# Side-chain changes at a nanobody interface with a Sel1 repeat protein

The binder covers a largely helical surface of a Sel1 repeat family protein from Alphaproteobacteria, where aromatic and aliphatic side chains lie among charged and polar ones. It is a nanobody (VHH), and it reaches this surface mainly through its three variable loops, CDR1 to CDR3.

Target sequence: MSDNYDEGKAAYDARDYETAFTILKPLAEQGHAEAQYNLGIMYEFGQGIEQDSKEAAKWFYMAAEQGFVKAQYNLGAMYGNGEGVEKDSKEAAQWILMAAEQRHTDAQYKLGLIYGLCEDL

Starting binder sequence: QVQLQESGGGLVQAGGSLRLSCAASGSDLIIEEVTWYRQAPGKQREWVATMFLHGLTFYASSVEGRFTLSRDNAKNTVYLQMNSLKPEDTAVYYCNLDIFNTNYWGQGTQVTVSS

Here is the predicted structure of the unmutated complex.
Amino acid sequence: MSDNYDEGKAAYDARDYETAFTILKPLAEQGHAEAQYNLGIMYEFGQGIEQDSKEAAKWFYMAAEQGFVKAQYNLGAMYGNGEGVEKDSKEAAQWILMAAEQRHTDAQYKLGLIYGLCEDL
Amino acid sequence: QVQLQESGGGLVQAGGSLRLSCAASGSDLIIEEVTWYRQAPGKQREWVATMFLHGLTFYASSVEGRFTLSRDNAKNTVYLQMNSLKPEDTAVYYCNLDIFNTNYWGQGTQVTVSS
């Protein structure tokens, strides 16, 4: 992976979204999970690129498949709401529970997520 | 740089309500994840609630139905509305905001619920 990720993040922090996108996109295409997640955010909110929830979901999916926990949560939420993807409560629950298991959260946190998924999805 | 200001704590009677705020300084912030924790004296920190980017929200069973997370993106502020407060809700409450892969913690705000 390139060491350019820090440059892309610095550009984003400076609100230079076009530069951030230019730097982060090749990293994401090369499989950099955190860059893939950040592209997902940028597409979701139209930062440096036209807003596109379907494109955001695709980048979150690639990061989620690599185990990037925040991407798994966000992808799960998008399936739960039908944003960028067709609504699918089962897919939502699977991604959210996978993320929770990786985070090694305390028992109360895990039970709260499981309980919420059973009631709302 | 992003700085957090927590507020809204205090002393309240059982059955009362409080609204905690956690405000982030800066412009054009995207708050990716909001988590509230609390810690009572002599106890381990416990998770209270989490809201993810697209509004999906989860609560600890001990607070579900009584606490509500919300956010005002225009003000970069997140809120924890705490209703029907009980003495066992007494704790220092901490907000954690995840903004573009960086976690920011508040200093904590005391909530005290008297019987």
């Amino acid at each position: 992976m390139s060491d350019n990720y820090d440059e892309g993040k610095a550009a984003y922090d400076a609100r230079d979204y076009e530069t951030a996108f230019t730097i982060l996109k090749p990293l994401a295409e090369q499989g950099h999970a955190e860059a893939q997640y950040n592209l997902g955010i940028m597409y979701e909110f139209g930062q440096g690129i036209e807003q596109d929830s379907k494109e955001a979901a695709k980048w979150f999916y690639m990061a989620a498949e690599q185990g990037f926990v925040k991407a798994q949560y966000n992808l799960g939420a998008m399936y739960g709401n039908g944003e960028g993807v067709e609504k699918d409560s089962k897919e939502a629950a699977q991604w959210i529970l996978m993320a929770a298991e990786q985070r090694h959260t305390d028992a109360q946190y895990k039970l709260g997520l499981i309980y919420g998924l059973c009631e709302d999805l | 740089q992003v700085q957090l200001q927590e507020s809204g704590g205090g002393l309240v009677q059982a059955g009362g309500s409080l609204r905690l705020s956690c405000a982030a300084s800066g412009s054009d912030l995207i708050i990716e994840e909001v988590t509230w924790y609390r810690q009572a004296p002599g106890k381990q920190r416990e998770w209270v609630a989490t809201m993810f980017l697209h509004g999906l929200t989860f609560y600890a069973s001990s607070v579900e139905g009584r606490f509500t997370l919300s956010r005002d993106n225009a003000k970069n502020t997140v809120y924890l509305q705490m209703n029907s407060l009980k003495p066992e809700d007494t704790a220092v409450y901490y907000c954690n905001l995840d903004i573009f892969n960086t976690n920011y913690w508040g200093q904590g705000t005391q909530v005290t619920v008297s019987s």

Numbering runs sequentially along each chain rather than following an antibody scheme. All structures and binding outcomes are computed, and none has been checked by experiment. Each trial modifies the current lead, initially the starting design, and is compared with it.

## Trial 1: L29Q and F100E

Binder L29 in CDR1 only grazes target R15, while F100 in CDR3 rests against target K9, Y12 and N38. With L29Q and F100E, predicted binding is weaker, and neither change is kept.

The binder shifts, and Q29 hydrogen-bonds to the backbone of target D13. E100 forms a salt bridge with target K9 but also sits near the acidic D13. Repulsion may contribute, although the two changes cannot be separated.

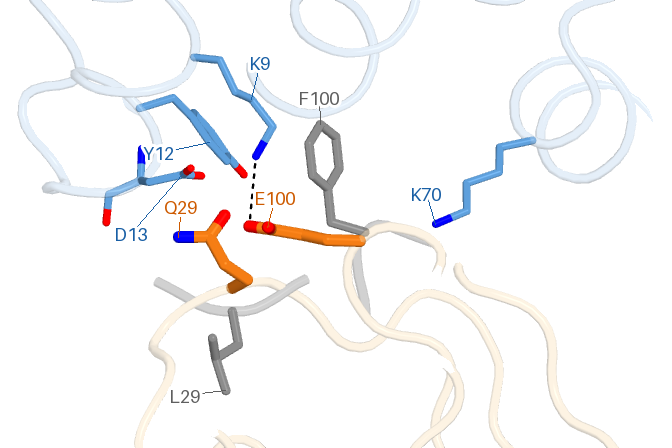
F100E and L29Q near target K9, Y12, D13 and K70, with the old binder laid onto the new pose, old side chains gray, new ones orange and target residues blue. These views use one predicted model apiece and draw its polar contacts as dashes; the text counts only contacts that most of the models share.

## Trial 2: H54R and F100G

Binder H54 in CDR2 hydrogen-bonds to target E44, touches M78 and makes a backbone hydrogen bond to N81. H54R comes with F100G, which removes the ring lying against target K9, Y12 and N38. Predicted binding is essentially unchanged, and the current lead stays.

R54 forms salt bridges with target E44 and E83, and the G100 backbone hydrogen-bonds to target K9. These polar contacts may offset the lost packing.

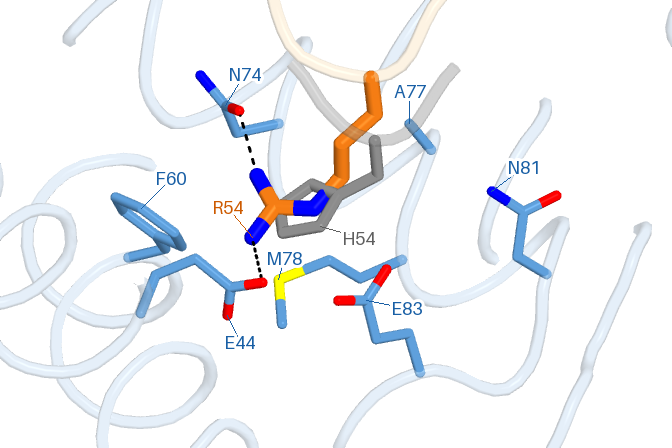
H54R among target residues including E44, A77, M78 and E83.

## Trial 3: E33Q

E33Q neutralizes a CDR1 residue that forms a salt bridge with target R103. The variant is a comparable predicted binder and is not retained. Q33 only brushes target K70 and R103, which suggests that this salt bridge contributes little.

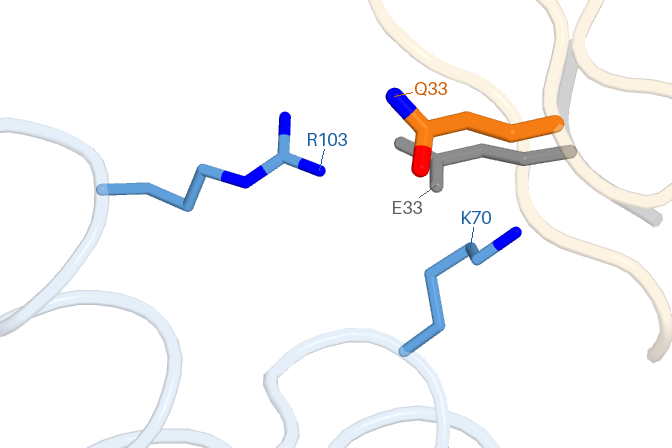
E33Q beside target K70 and R103.

## Trial 4: E32Y and F58T

Binder E32 in CDR1 hydrogen-bonds to target Y37, touches I41 and forms a salt bridge with K70. F58 in CDR2 lies against target I96, L113 and L117. The design with E32Y and F58T is expected to be a much weaker binder and is discarded.

No reliable bound arrangement emerges, so new contacts cannot be assigned. Removing a charge pair and a hydrophobic ring together is a plausible cause.

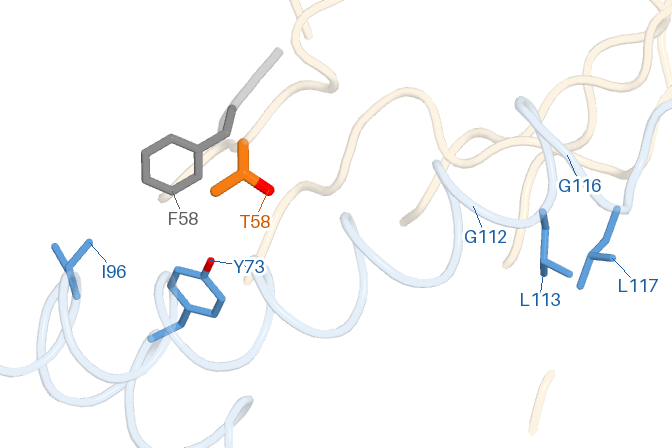
F58T with target residues including I96, L113 and L117.

## Trial 5: H54N

H54N puts a small amide in place of the histidine that contacts target E44, M78 and N81. Predicted binding remains about the same, so H54 stays.

The binder shifts, leaving N54 against target A77 and bringing binder F100 to target L24. The hydrogen bond to E44 appears dispensable in this setting.

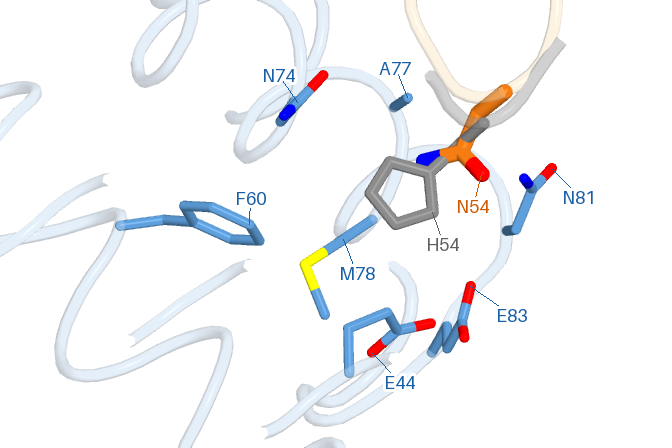
H54N near target E44, A77, M78 and N81.

## Trial 6: I30Y and F58M

Binder I30 in CDR1 touches target F45 and Q47, and F58 covers target I96, L113 and L117. Together, I30Y and F58M leave predicted binding roughly unchanged and are not adopted.

Y30 keeps the same partners, while M58 meets target Y73 and L113, so both may preserve enough hydrophobic packing. The salt bridge from binder E32 to target K70 disappears without an evident net cost.

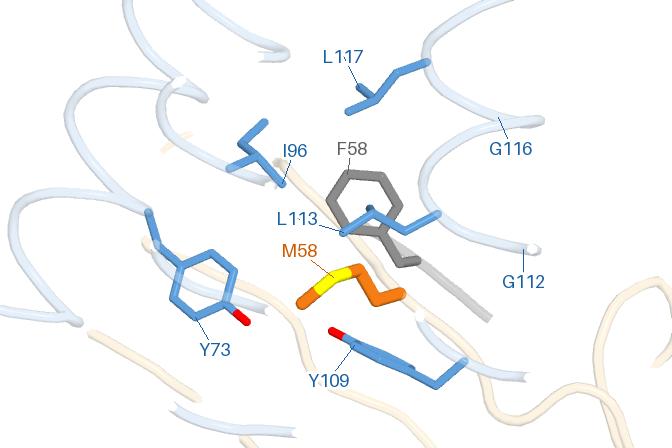
F58M amid target residues including Y73, I96, L113 and L117.

## Trial 7: E32K

E32K reverses the charge of the residue that contacts target Y37, I41 and K70. Predicted binding is sharply reduced, and the current lead stands.

The binder cannot be placed on the target with any certainty. A lysine here probably repels target K70, and it cannot accept a hydrogen bond from Y37.

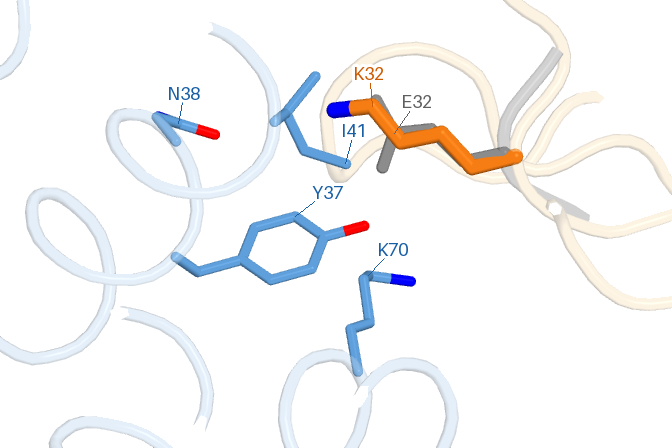
E32K with target Y37, N38, I41 and K70.

## Trial 8: I30V

I30V shortens the side chain lying against target F45 and Q47. Predicted binding is little changed, and I30 remains. V30 still reaches F45 but not Q47, suggesting that the latter contact is minor.

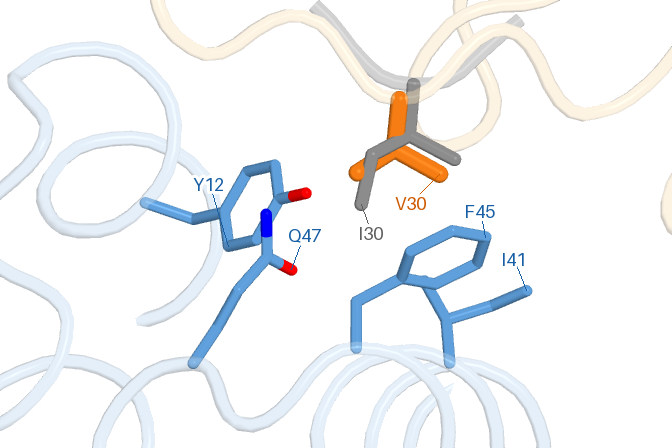
I30V beside target Y12, I41, F45 and Q47.

## Trial 9: D28P and I30F

In CDR1, D28 leans on target R15, and I30 on target F45 and Q47. Combining D28P with I30F gives a poorer predicted binder, which is set aside.

P28 makes a backbone hydrogen bond to R15, and F30 touches F45. Binder E32 loses contact with target I41, and binder H54 loses its bond to target N81. A stiffer loop or a bulkier side chain may disturb the fit.

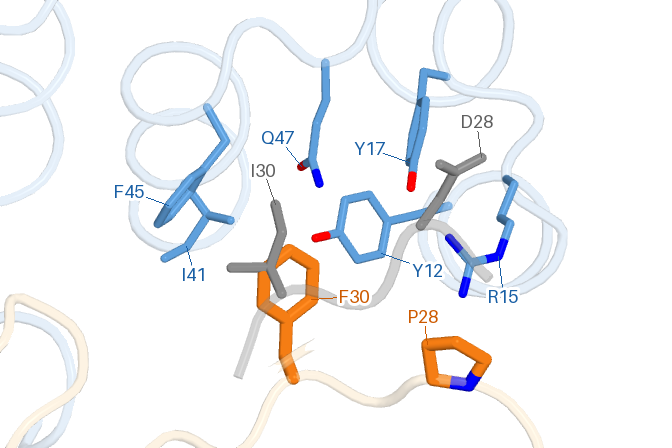
I30F and D28P near target R15, I41, F45 and Q47.

## Trial 10: D28S

D28S replaces the acid resting on target R15 with a small neutral residue. Predicted binding holds about level, and the change is not carried forward. S28 scarcely reaches R15, so this contact seems to matter little.

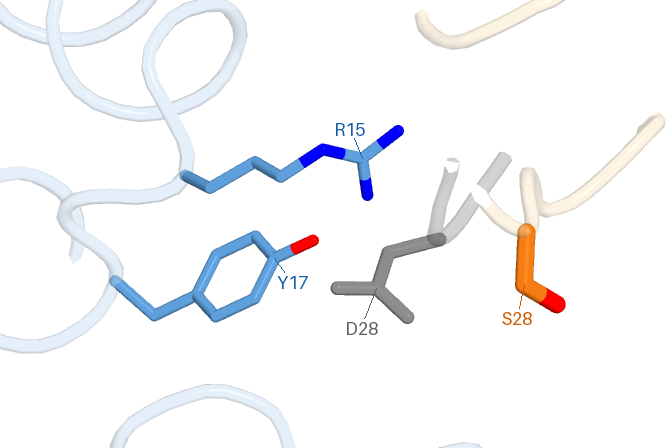
D28S next to target R15 and Y17.

## Trial 11: F58V and F100D

F58V and F100D remove two rings, the first from target I96, L113 and L117, and the second from target K9, Y12 and N38. Predicted binding is reduced, so both phenylalanines stay.

V58 touches target L113 and G116, while D100 makes only glancing contact with K9 and Y12. Lost packing may be responsible, or, as in trial 1, an acid may suit position 100 poorly.

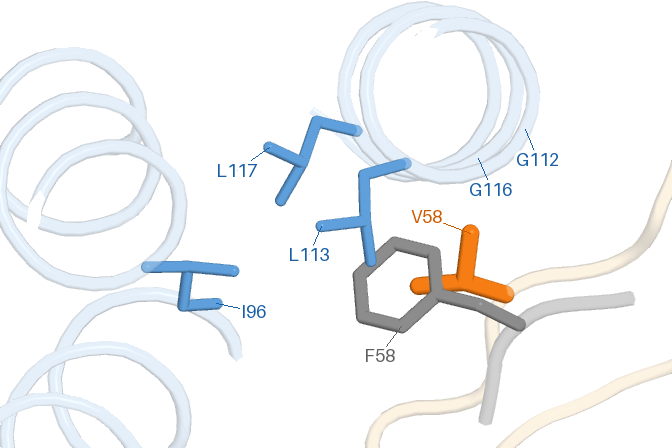
F58V with target I96, G112, L113, G116 and L117.

## Trial 12: F100M

F100M exchanges the ring against target K9, Y12 and N38 for a flexible hydrophobic chain. Predicted binding is improved, and this design becomes the current lead.

M100 lies against target Y12 and R15, and its backbone hydrogen-bonds to K9. Glycine makes that bond too in trial 2, but methionine may benefit from combining it with side-chain packing.

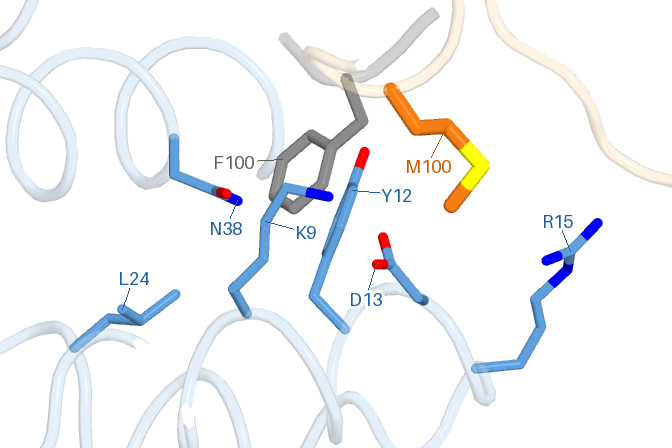
F100M among target residues including K9, Y12, R15 and N38.

## Trial 13: E32Y

E32Y, now made alone, replaces the glutamate that bonds to target Y37 and K70 and touches I41. The result is expected to be a weaker binder and is not kept.

Y32 hydrogen-bonds to target Y12 and still touches I41, but the links to Y37 and K70 are gone. A bulky neutral ring apparently suits this polar site less well than a carboxylate.

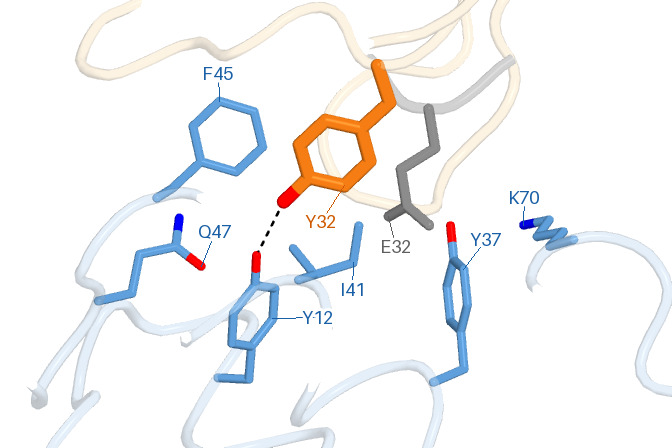
E32Y near target Y12, Y37, I41 and K70.

## Trial 14: I30F and L56I

In the current lead, I30 touches target F45, and L56 in CDR2 touches target I96. With I30F and L56I, predicted binding is far weaker, and both are dropped.

There is no dependable model of the complex to explain the loss. I30F also features in the weaker design of trial 9, but it is never tested alone, and the similarly sized tyrosine is tolerated in trial 6.

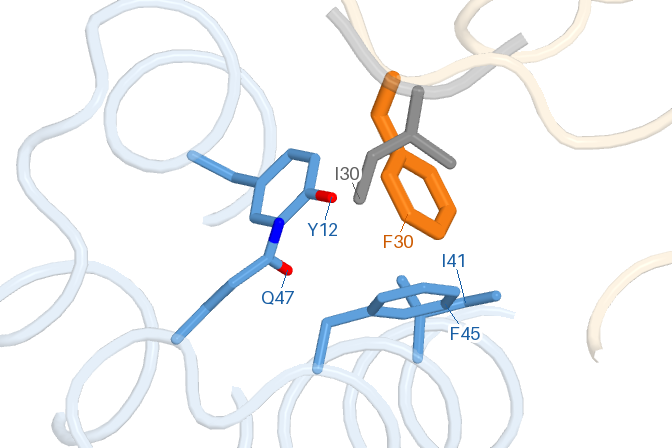
I30F with target Y12, I41, F45 and Q47.

## Trial 15: H54Y and N101T

Binder H54 now hydrogen-bonds to target E44 and touches N74, A77 and M78, while N101 in CDR3 hydrogen-bonds to target K70. H54Y with N101T yields a better predicted binder, which takes over as the current lead.

Y54 keeps the histidine's contacts and adds packing against target E44, F60 and E83. T101 hydrogen-bonds to target K9 and rests on Y37 and N38, and binder D28 gains a salt bridge with target R15. The larger ring may fill its site more fully, but either change could account for the gain.

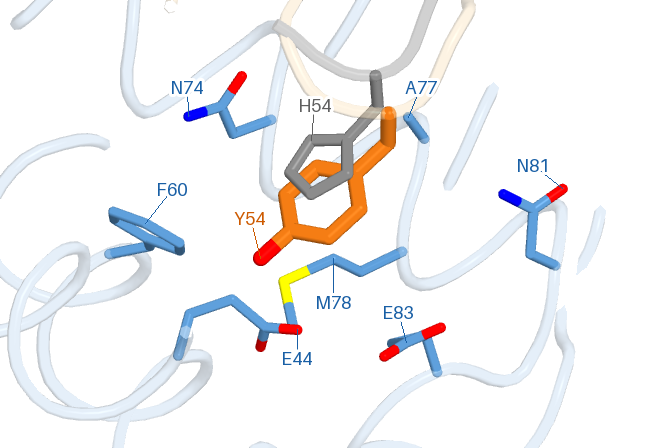
H54Y amid target residues including E44, F60, M78 and E83.

## Trial 16: E32D and M100F

E32D shortens the acid that contacts target Y37, I41 and K70, and M100F restores a ring where methionine touches target Y12 and R15. Predicted binding is much stronger, and both changes enter the current lead.

D32 keeps the Y37 hydrogen bond and the K70 salt bridge. F100 now nestles among target K9, Y12, L24, N38, I41 and M42, a broader patch than at the start. Binder I30 gains contact with target I41, and binder E33 and F52 with target K70, although Y54 loses target E83. The shorter acid may let the loops settle closer, but neither change is isolated in this background.

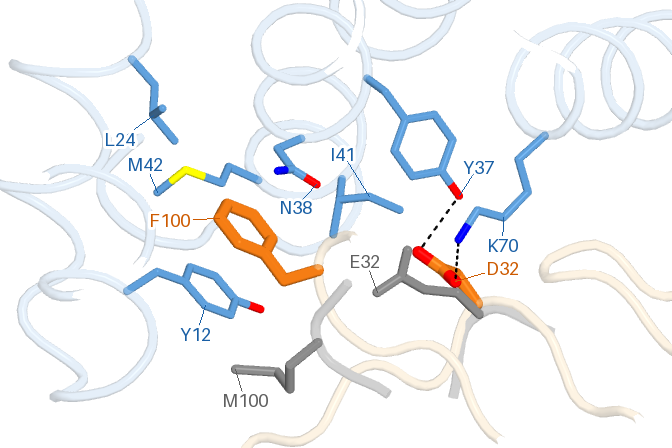
M100F and E32D with target Y12, L24, Y37, N38, I41, M42 and K70.

## The resulting design

The best design overall comes from trial 16 and is expected to be a much stronger binder than the start. It carries E32D, H54Y and N101T, with position 100 back to phenylalanine.

Final binder sequence: QVQLQESGGGLVQAGGSLRLSCAASGSDLIIDEVTWYRQAPGKQREWVATMFLYGLTFYASSVEGRFTLSRDNAKNTVYLQMNSLKPEDTAVYYCNLDIFTTNYWGQGTQVTVSS

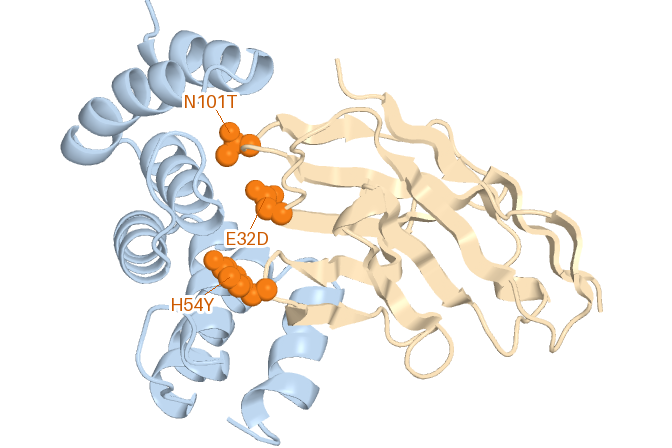
The whole final complex, with the target pale blue, the binder pale orange and the side chains that differ from the start as orange spheres.

## What the target wants from a binder

The predictions favor an acid at binder position 32, facing target Y37 and K70, and a hydrophobic residue at 100, beside target Y12. Methionine is preferred at 100 in the starting background, but the best combination pairs F100 with D32. Tyrosine at 54, spanning target E44, F60 and M78, is favored jointly with threonine at 101, near target K9 and N38.

Hydrophobic binder residues I30, F52, L53, L56 and F58 supply the surrounding packing, whereas the charges at 28 and 33 appear dispensable. The predictions argue most directly against lysine or tyrosine at 32. Acids at 100, small side chains at 58 and phenylalanine at 30 also merit caution, although that evidence comes only from paired changes.